Interviewer: What is the target?

Designer: It is a bacterial Ig-like domain-containing protein from Magnetococcus, and the sequence here may be just one domain of it. The binder is a 73-residue minibinder. All structures and outcomes we discuss are model predictions, not experimental results.

Interviewer: The target sequence is: MSNCIDGTLGVNFTKRASRPDFQLGHTVRGNENTLWIYVLAAEAVATGSCTVNTTTYALTDAAGNHTAEAAFAAGEYGWVKQSAGLTV

The starting binder is: GPSPNLFEKTMVVDGKTVIVIANKKAHLPLVFADGFLYPIKWEKGGQLIEPPPELTKDQIKEIEKFLKEVEKQ

A model of the two together, with the target as the first chain:
Amino acid sequence: MSNCIDGTLGVNFTKRASRPDFQLGHTVRGNENTLWIYVLAAEAVATGSCTVNTTTYALTDAAGNHTAEAAFAAGEYGWVKQSAGLTV
Amino acid sequence: GPSPNLFEKTMVVDGKTVIVIANKKAHLPLVFADGFLYPIKWEKGGQLIEPPPELTKDQIKEIEKFLKEVEKQ
Repeated sequence: MSNCIDGTLGVNFTKRASRPDFQLGHTVRGNENTLWIYVLAAEAVATGSCTVNTTTYALTDAAGNHTAEAAFAAGEYGWVKQSAGLTV
Repeated sequence: GPSPNLFEKTMVVDGKTVIVIANKKAHLPLVFADGFLYPIKWEKGGQLIEPPPELTKDQIKEIEKFLKEVEKQ
């Protein structure tokens, strides 16, 4: 019986980068069955509520269905947490 | 909330949808074409700097036209 890996291996959900580490729209599961999606910020985004465009994966600071656990500068890539489970 | 420096336009060029999210403050439009979102620097006058080769000349022309309008805002 193989062990399940709980949470996200090797992913720093607060890391921001000027070049993509992953494909936009890539999703991973974190601790406590959280779902995280890789996005590109169109503007500075403060910690807290934010909006992901589900067609483009552009991130904006407007309150929405995702949470930024660390701030983004415009043009930065990184992870945001979805408030509900995502079906892939 | 959303920045007053963000301007968005959806356009159709040769039957293909292009979405431009222009950030007037950062001069860094995000361009969505053919399922990919590209951050592309723009220069004063609305010109894209080193646009990815996946964008056609007609797409670039229409994007730059929009960016020139954004600069007037």

Where do they meet?

Designer: The site includes target strand residues L40, A41, Y57, A58, T60, G75 and Y77, and loop residues L24, A42, E43, T55, T56 and A74. The starting binder meets it with side chains from its own strands. Binder L30 rests on target L40 and A42, while binder L37 lies against target L24, L40, T56 and A58. Around them, binder L6 touches target A42, E43 and T60, L28 touches A74, F32 covers T55 and T56, and P39 meets L40. Binder N23 hydrogen bonds to the backbone of target A42.

Interviewer: Mutations are always in the binder. What happens with F7Y/W42Y?

Designer: Predicted affinity rises, and this mutant becomes the running best. Position 7 is in the binder's first strand and position 42 in its fourth, and neither keeps a steady contact with the target before or after. The contacts therefore don't explain the gain, and we can't tell which tyrosine matters.

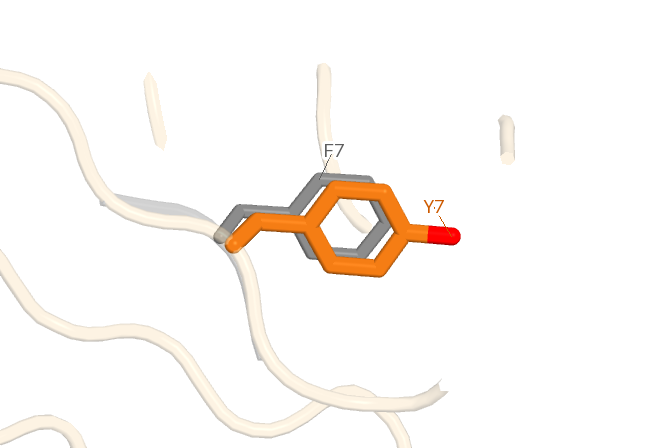
F7Y is shown with no target residue near enough to draw; in the close-ups, the old side chain is gray, the new one orange and target residues blue. Only one of the repeated predictions is pictured each time, with dashes for its possible hydrogen bonds; only those that persist from model to model count as bonds in the text.

Interviewer: And L30F on that background?

Designer: It is a far poorer predicted binder. The leucine, in the third strand, sits against target L40 and A42, but with phenylalanine the model finds no reliable binding arrangement. The larger, more rigid ring may be hard to accommodate in this version of the binder.

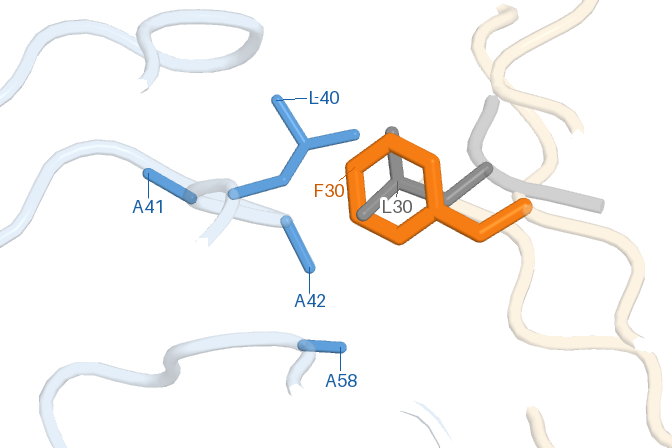
L30F is shown with target L40, A41, A42 and A58.

Interviewer: What about A26D/L30F?

Designer: Predicted affinity falls sharply against the running best. Binder A26, in a loop, only grazes target A74, whereas the aspartate rests against it, as does binder L28. F30 keeps the leucine's partners, target L40 and A42, and also reaches G75. Touching more of the target does not guarantee a better prediction, and these contacts don't account for the loss.

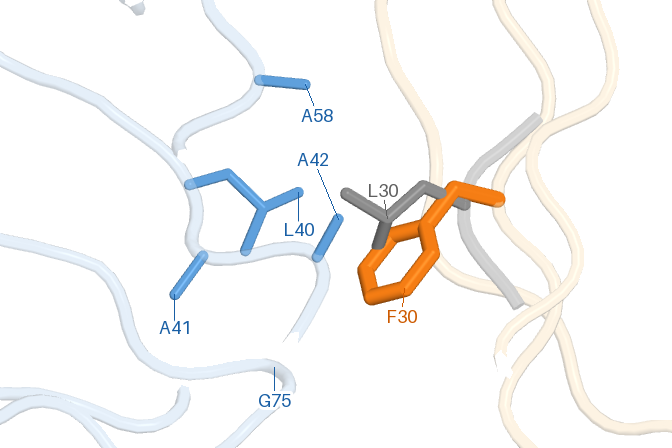
L30F is shown beside target L40, A41, A42, A58 and G75.

Interviewer: How does G1A/L37F fare?

Designer: The pair is predicted to impair binding severely. Binder G1, at the chain's tip, just brushes target D61 and A62, while L37, in the fourth strand, nestles among target L24, L40, T56 and A58. The mutant cannot be placed on the target with confidence. I suspect the ring crowds a spot that suits leucine, though neither mutation appears alone.

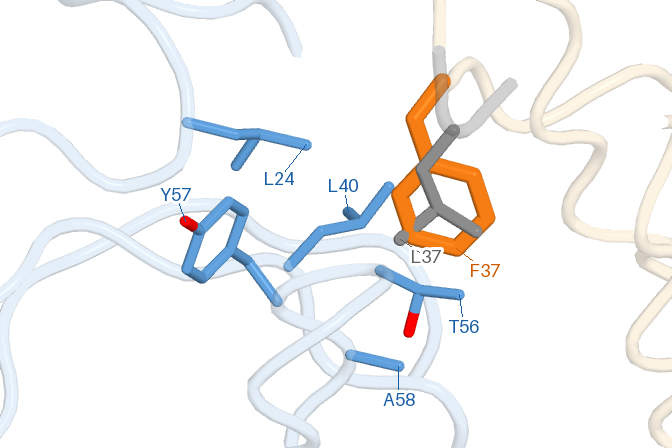
L37F is shown with target L24, L40, T56, Y57 and A58.

Interviewer: What does A26D do by itself?

Designer: It is predicted to be harmless, with about the same result as the running best, which stays as it is. Once more, aspartate turns a glancing touch on target A74 into closer contact. An alanine side chain offers a carboxylate no charge partner, which may be why nothing is gained.

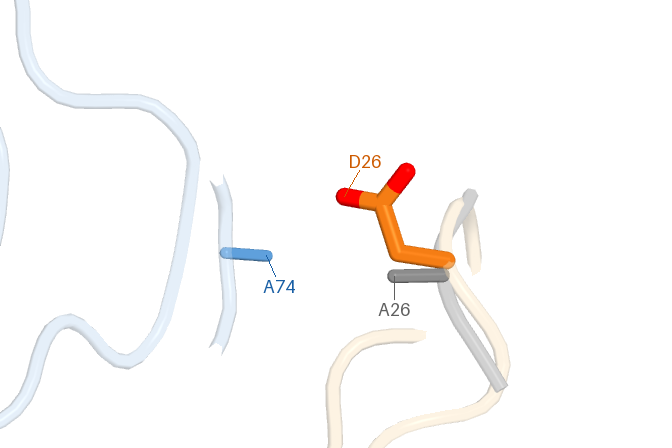
A26D is shown next to target A74.

Interviewer: And A33V?

Designer: This is a better predicted binder, so V33 joins Y7 and Y42 in the running best. Neither alanine nor valine at this third-strand position has a lasting target contact. Valine favors strands more than alanine does, so it may steady the stretch carrying binder L30 and F32, but that is an inference.

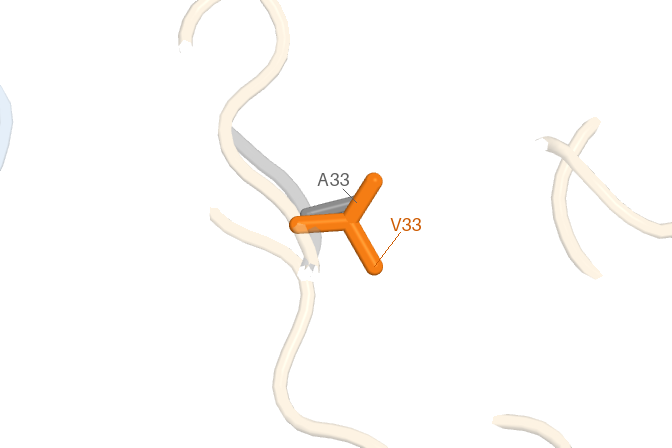
A33V is shown, with no target residue close enough to be drawn.

Interviewer: From there, what does N5S/M11I/L30F do?

Designer: Predicted affinity decreases. Binder N5, in a loop, has no stable target contact, while the serine hydrogen bonds to target E43. Position 11, in the first strand, makes no steady contact as either methionine or isoleucine. F30 adds target A41 and G75 to L40 and A42, and binder L28 settles against target A74. These additions look attractive, so the cost lies in something the contacts don't reveal.

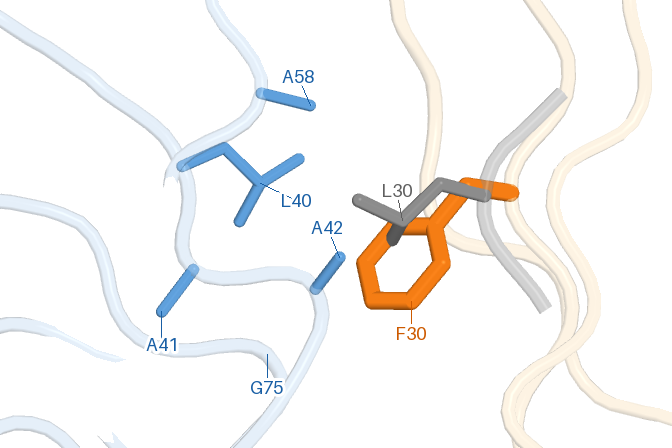
L30F is shown among target L40, A41, A42, A58 and G75.

Interviewer: Suppose the mutant is just N5S/L30F.

Designer: That too is a poorer predicted binder than the running best, so the preceding loss does not depend on M11I. F30 covers the same target residues, and binder L28 again meets target A74. Here, though, S5 only skims target E43, and binder L6 loses touch with target T60. The serine's hydrogen bond appears to be easily lost.

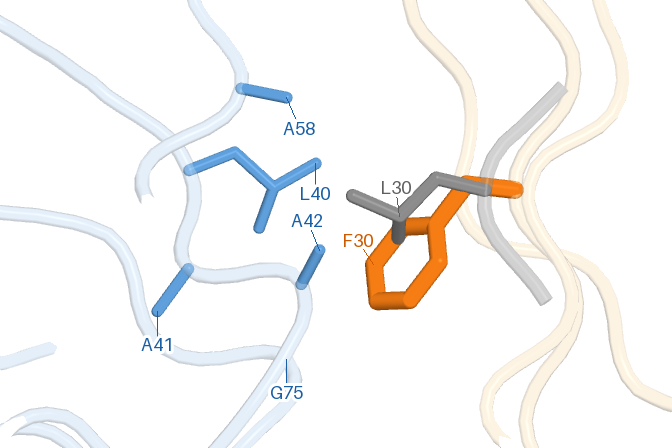
The L30F mutation is drawn with target L40, A41, A42, A58 and G75.

Interviewer: And L30F alone, now that V33 is present?

Designer: Predicted affinity falls steeply. This time the ring has a defined place on target L40, A41, A42 and G75, a broader footprint than leucine's, yet it may fit there only with some strain. The loss is milder when N5S comes along, which suggests the serine offsets part of the cost.

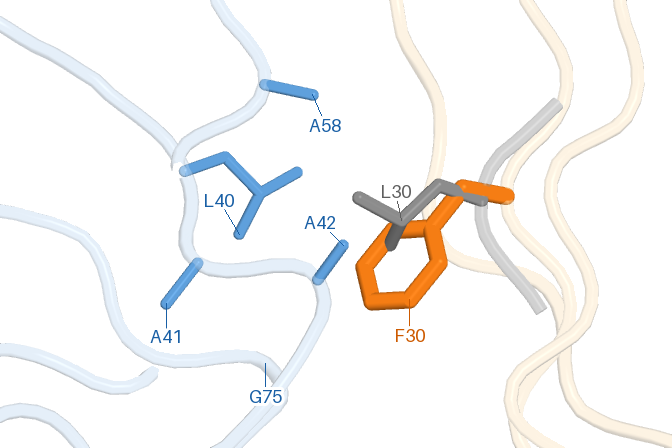
Target L40, A41, A42, A58 and G75 are drawn around L30F.

Interviewer: What about A26D on this same running best?

Designer: It is predicted to be very harmful. The alanine's light touch on target A74 gives way to a complex with no dependable pose. The same mutation is neutral before A33V is added, so its effect may depend on the background, although the contacts don't say why.

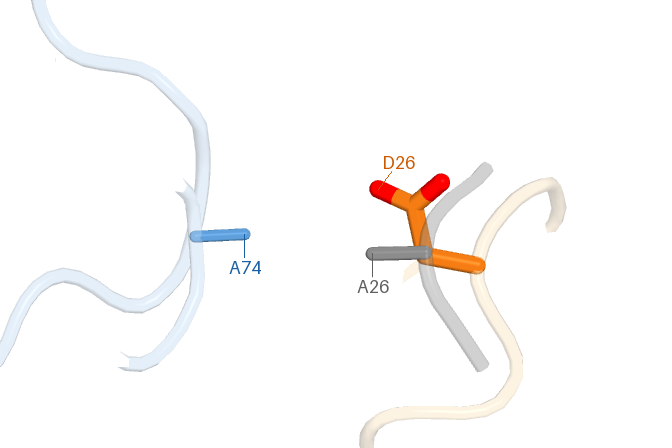
A26D is drawn with target A74.

Interviewer: How does G1S/L30F/D58K come out?

Designer: Predicted affinity decreases, though less than with L30F alone. Position 1 grazes target A62 as either glycine or serine. Binder position 58, in the first helix, reverses its charge without a steady target contact in either form. F30 again spans target L40, A41, A42 and G75. The accompanying mutations seem to soften the loss, but their contributions can't be separated.

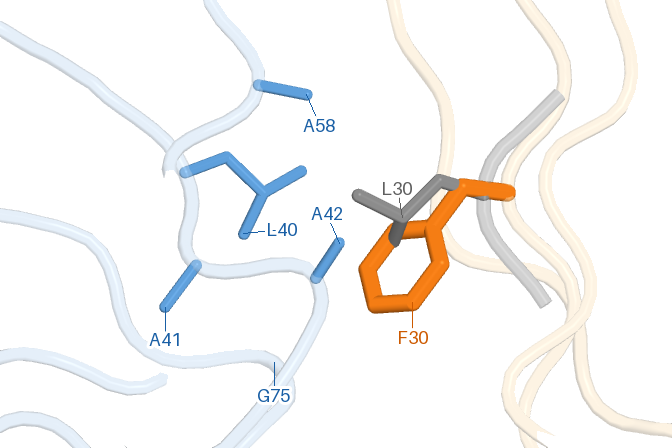
L30F appears with target L40, A41, A42, A58 and G75.

Interviewer: What happens with L37I?

Designer: It is predicted to impair binding greatly. Isoleucine keeps the leucine's contacts with target L24 and L40 but loses T56 and A58. The two side chains are equal in size and similarly hydrophobic, but isoleucine branches closer to the backbone. Together with the L37F result, this suggests that the spot selects for leucine's shape.

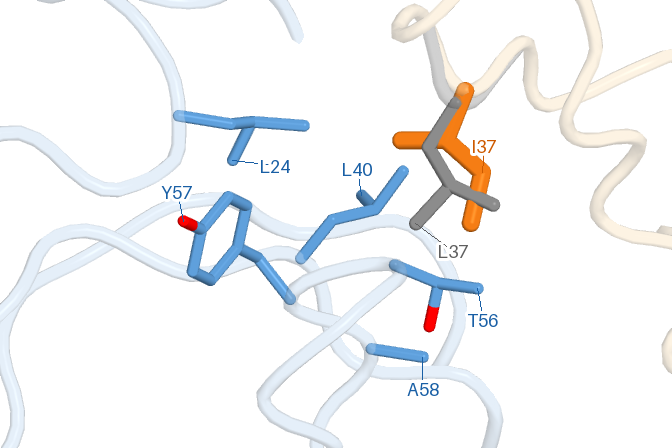
L37I is shown with target L24, L40, T56, Y57 and A58.

Interviewer: And N5S/P29V/L30F?

Designer: Predicted affinity increases, and all three mutations enter the running best. S5 hydrogen bonds to target E43, while binder S3 gives up its own bond to that residue. F30 lies across target L40, A41, A42 and G75, and binder L28 rests on target A74. Position 29 has no steady target contact as proline or valine.

Interviewer: What can we conclude about position 29?

Designer: N5S/L30F loses on the same background, so P29V is what makes the difference. Proline restricts the backbone and lacks the amide hydrogen used in strand pairing, whereas valine suits a strand. The change plausibly lets the third strand seat the neighboring ring comfortably. We don't know how P29V would do with leucine still at position 30.

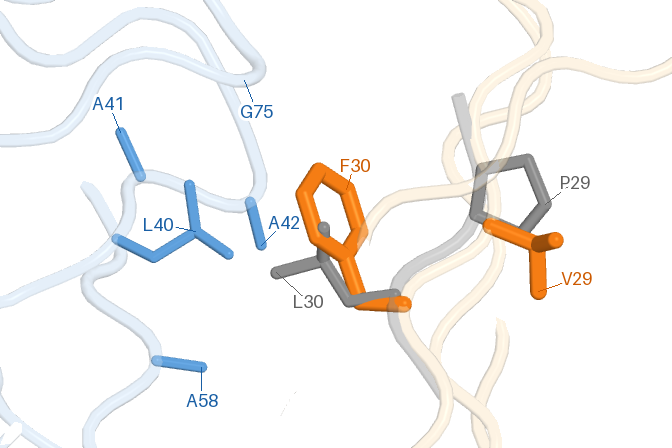
L30F and P29V are shown with target L40, A41, A42, A58 and G75.

Interviewer: Building on that, what does F30Y/P39V do?

Designer: The mutant is a much poorer predicted binder. Tyrosine keeps the phenylalanine's contacts and adds hydrogen bonds to the backbone of target A41 and G75. Binder position 39, in the fourth strand, touches target L40 as either proline or valine. Burying a hydroxyl may cost more than its bonds repay, or the proline may help shape the strand, and this pair can't distinguish the two.

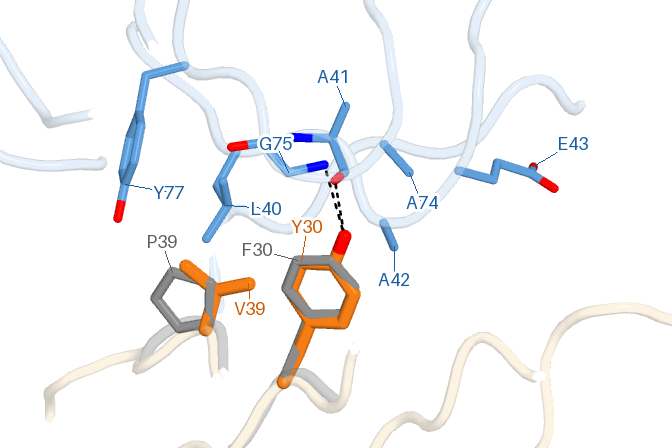
F30Y and P39V are shown with target L40, A41, A42, E43, A74, G75 and Y77.

Interviewer: What about G1F/F32L/P39D?

Designer: Predicted affinity falls a long way, and no trustworthy arrangement of the complex emerges. G1 has no steady target contact in the running best, but binder F32 covers target T55 and T56, and binder P39 leans on target L40. Leucine offers less surface than the ring, and aspartate would put a charge beside a hydrophobic side chain. Either could hurt, and the bulky new first residue can't be ruled out.

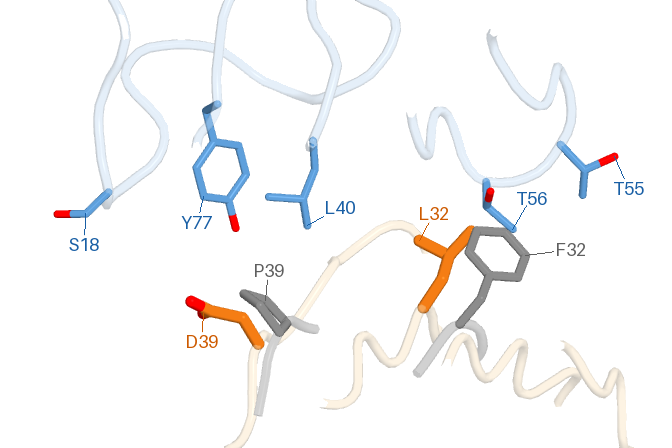
F32L and P39D are shown with target S18, L40, T55, T56 and Y77.

Interviewer: And L28K/F30M?

Designer: Together they are predicted to be strongly harmful. In the third strand, K28 trades leucine's nonpolar contact with target A74 for a hydrogen bond to its backbone. M30 keeps target L40, A41 and A42 but reaches A58 in place of G75. Both side chains are more flexible than those they replace and may fit less snugly, though neither can be blamed individually.

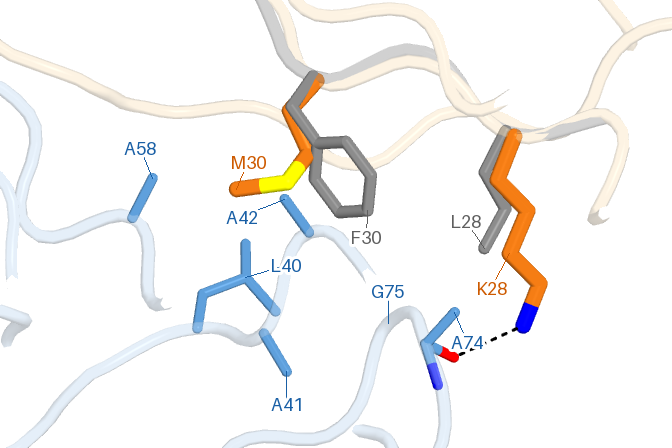
F30M and L28K are shown with target L40, A41, A42, A58, A74 and G75.

Interviewer: Which design is best overall?

Designer: The one carrying N5S/F7Y/P29V/L30F/A33V/W42Y. It is a far better predicted binder than the start, and its modelled interface is confident.

Its sequence is: GPSPSLYEKTMVVDGKTVIVIANKKAHLVFVFVDGFLYPIKYEKGGQLIEPPPELTKDQIKEIEKFLKEVEKQ

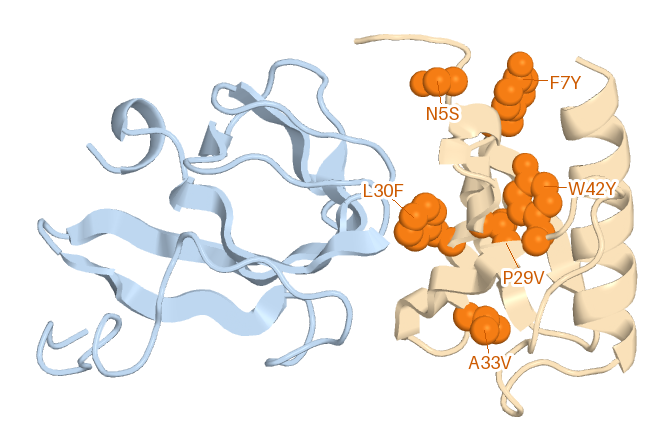
The whole final complex is shown with the target pale blue, the binder pale orange and side chains that differ from the start as orange spheres.

Interviewer: So what does this target want from a binder?

Designer: The predictions favor hydrophobic side chains on well-supported strands, gathered around target L40 and A42. They favor leucine at binder position 37, reaching target L24, L40, T56 and A58. At position 30, phenylalanine spans target L40, A41, A42 and G75, but it is favored only in the design that also has V29 and S5. Otherwise leucine does better.

The best design keeps binder L6 on target A42 and E43, L28 on A74, F32 on T55 and T56, and P39 on L40, though these are never varied alone. Its hydrogen bonds run from binder S5 to target E43 and from binder N23 to the backbone of target A42. Behind the interface, the predictions favor valines at binder positions 29 and 33, and the Y7 and Y42 pair.

They argue against isoleucine at binder position 37, probably a ring there too, and aspartate at 26 once V33 is present. Combinations that put polar or charged groups at binder positions 28, 30 or 39 also fare badly, even when they add hydrogen bonds. Above all, avoid judging a mutation by its extra contacts alone, because predicted binding here also depends on the residues that support them.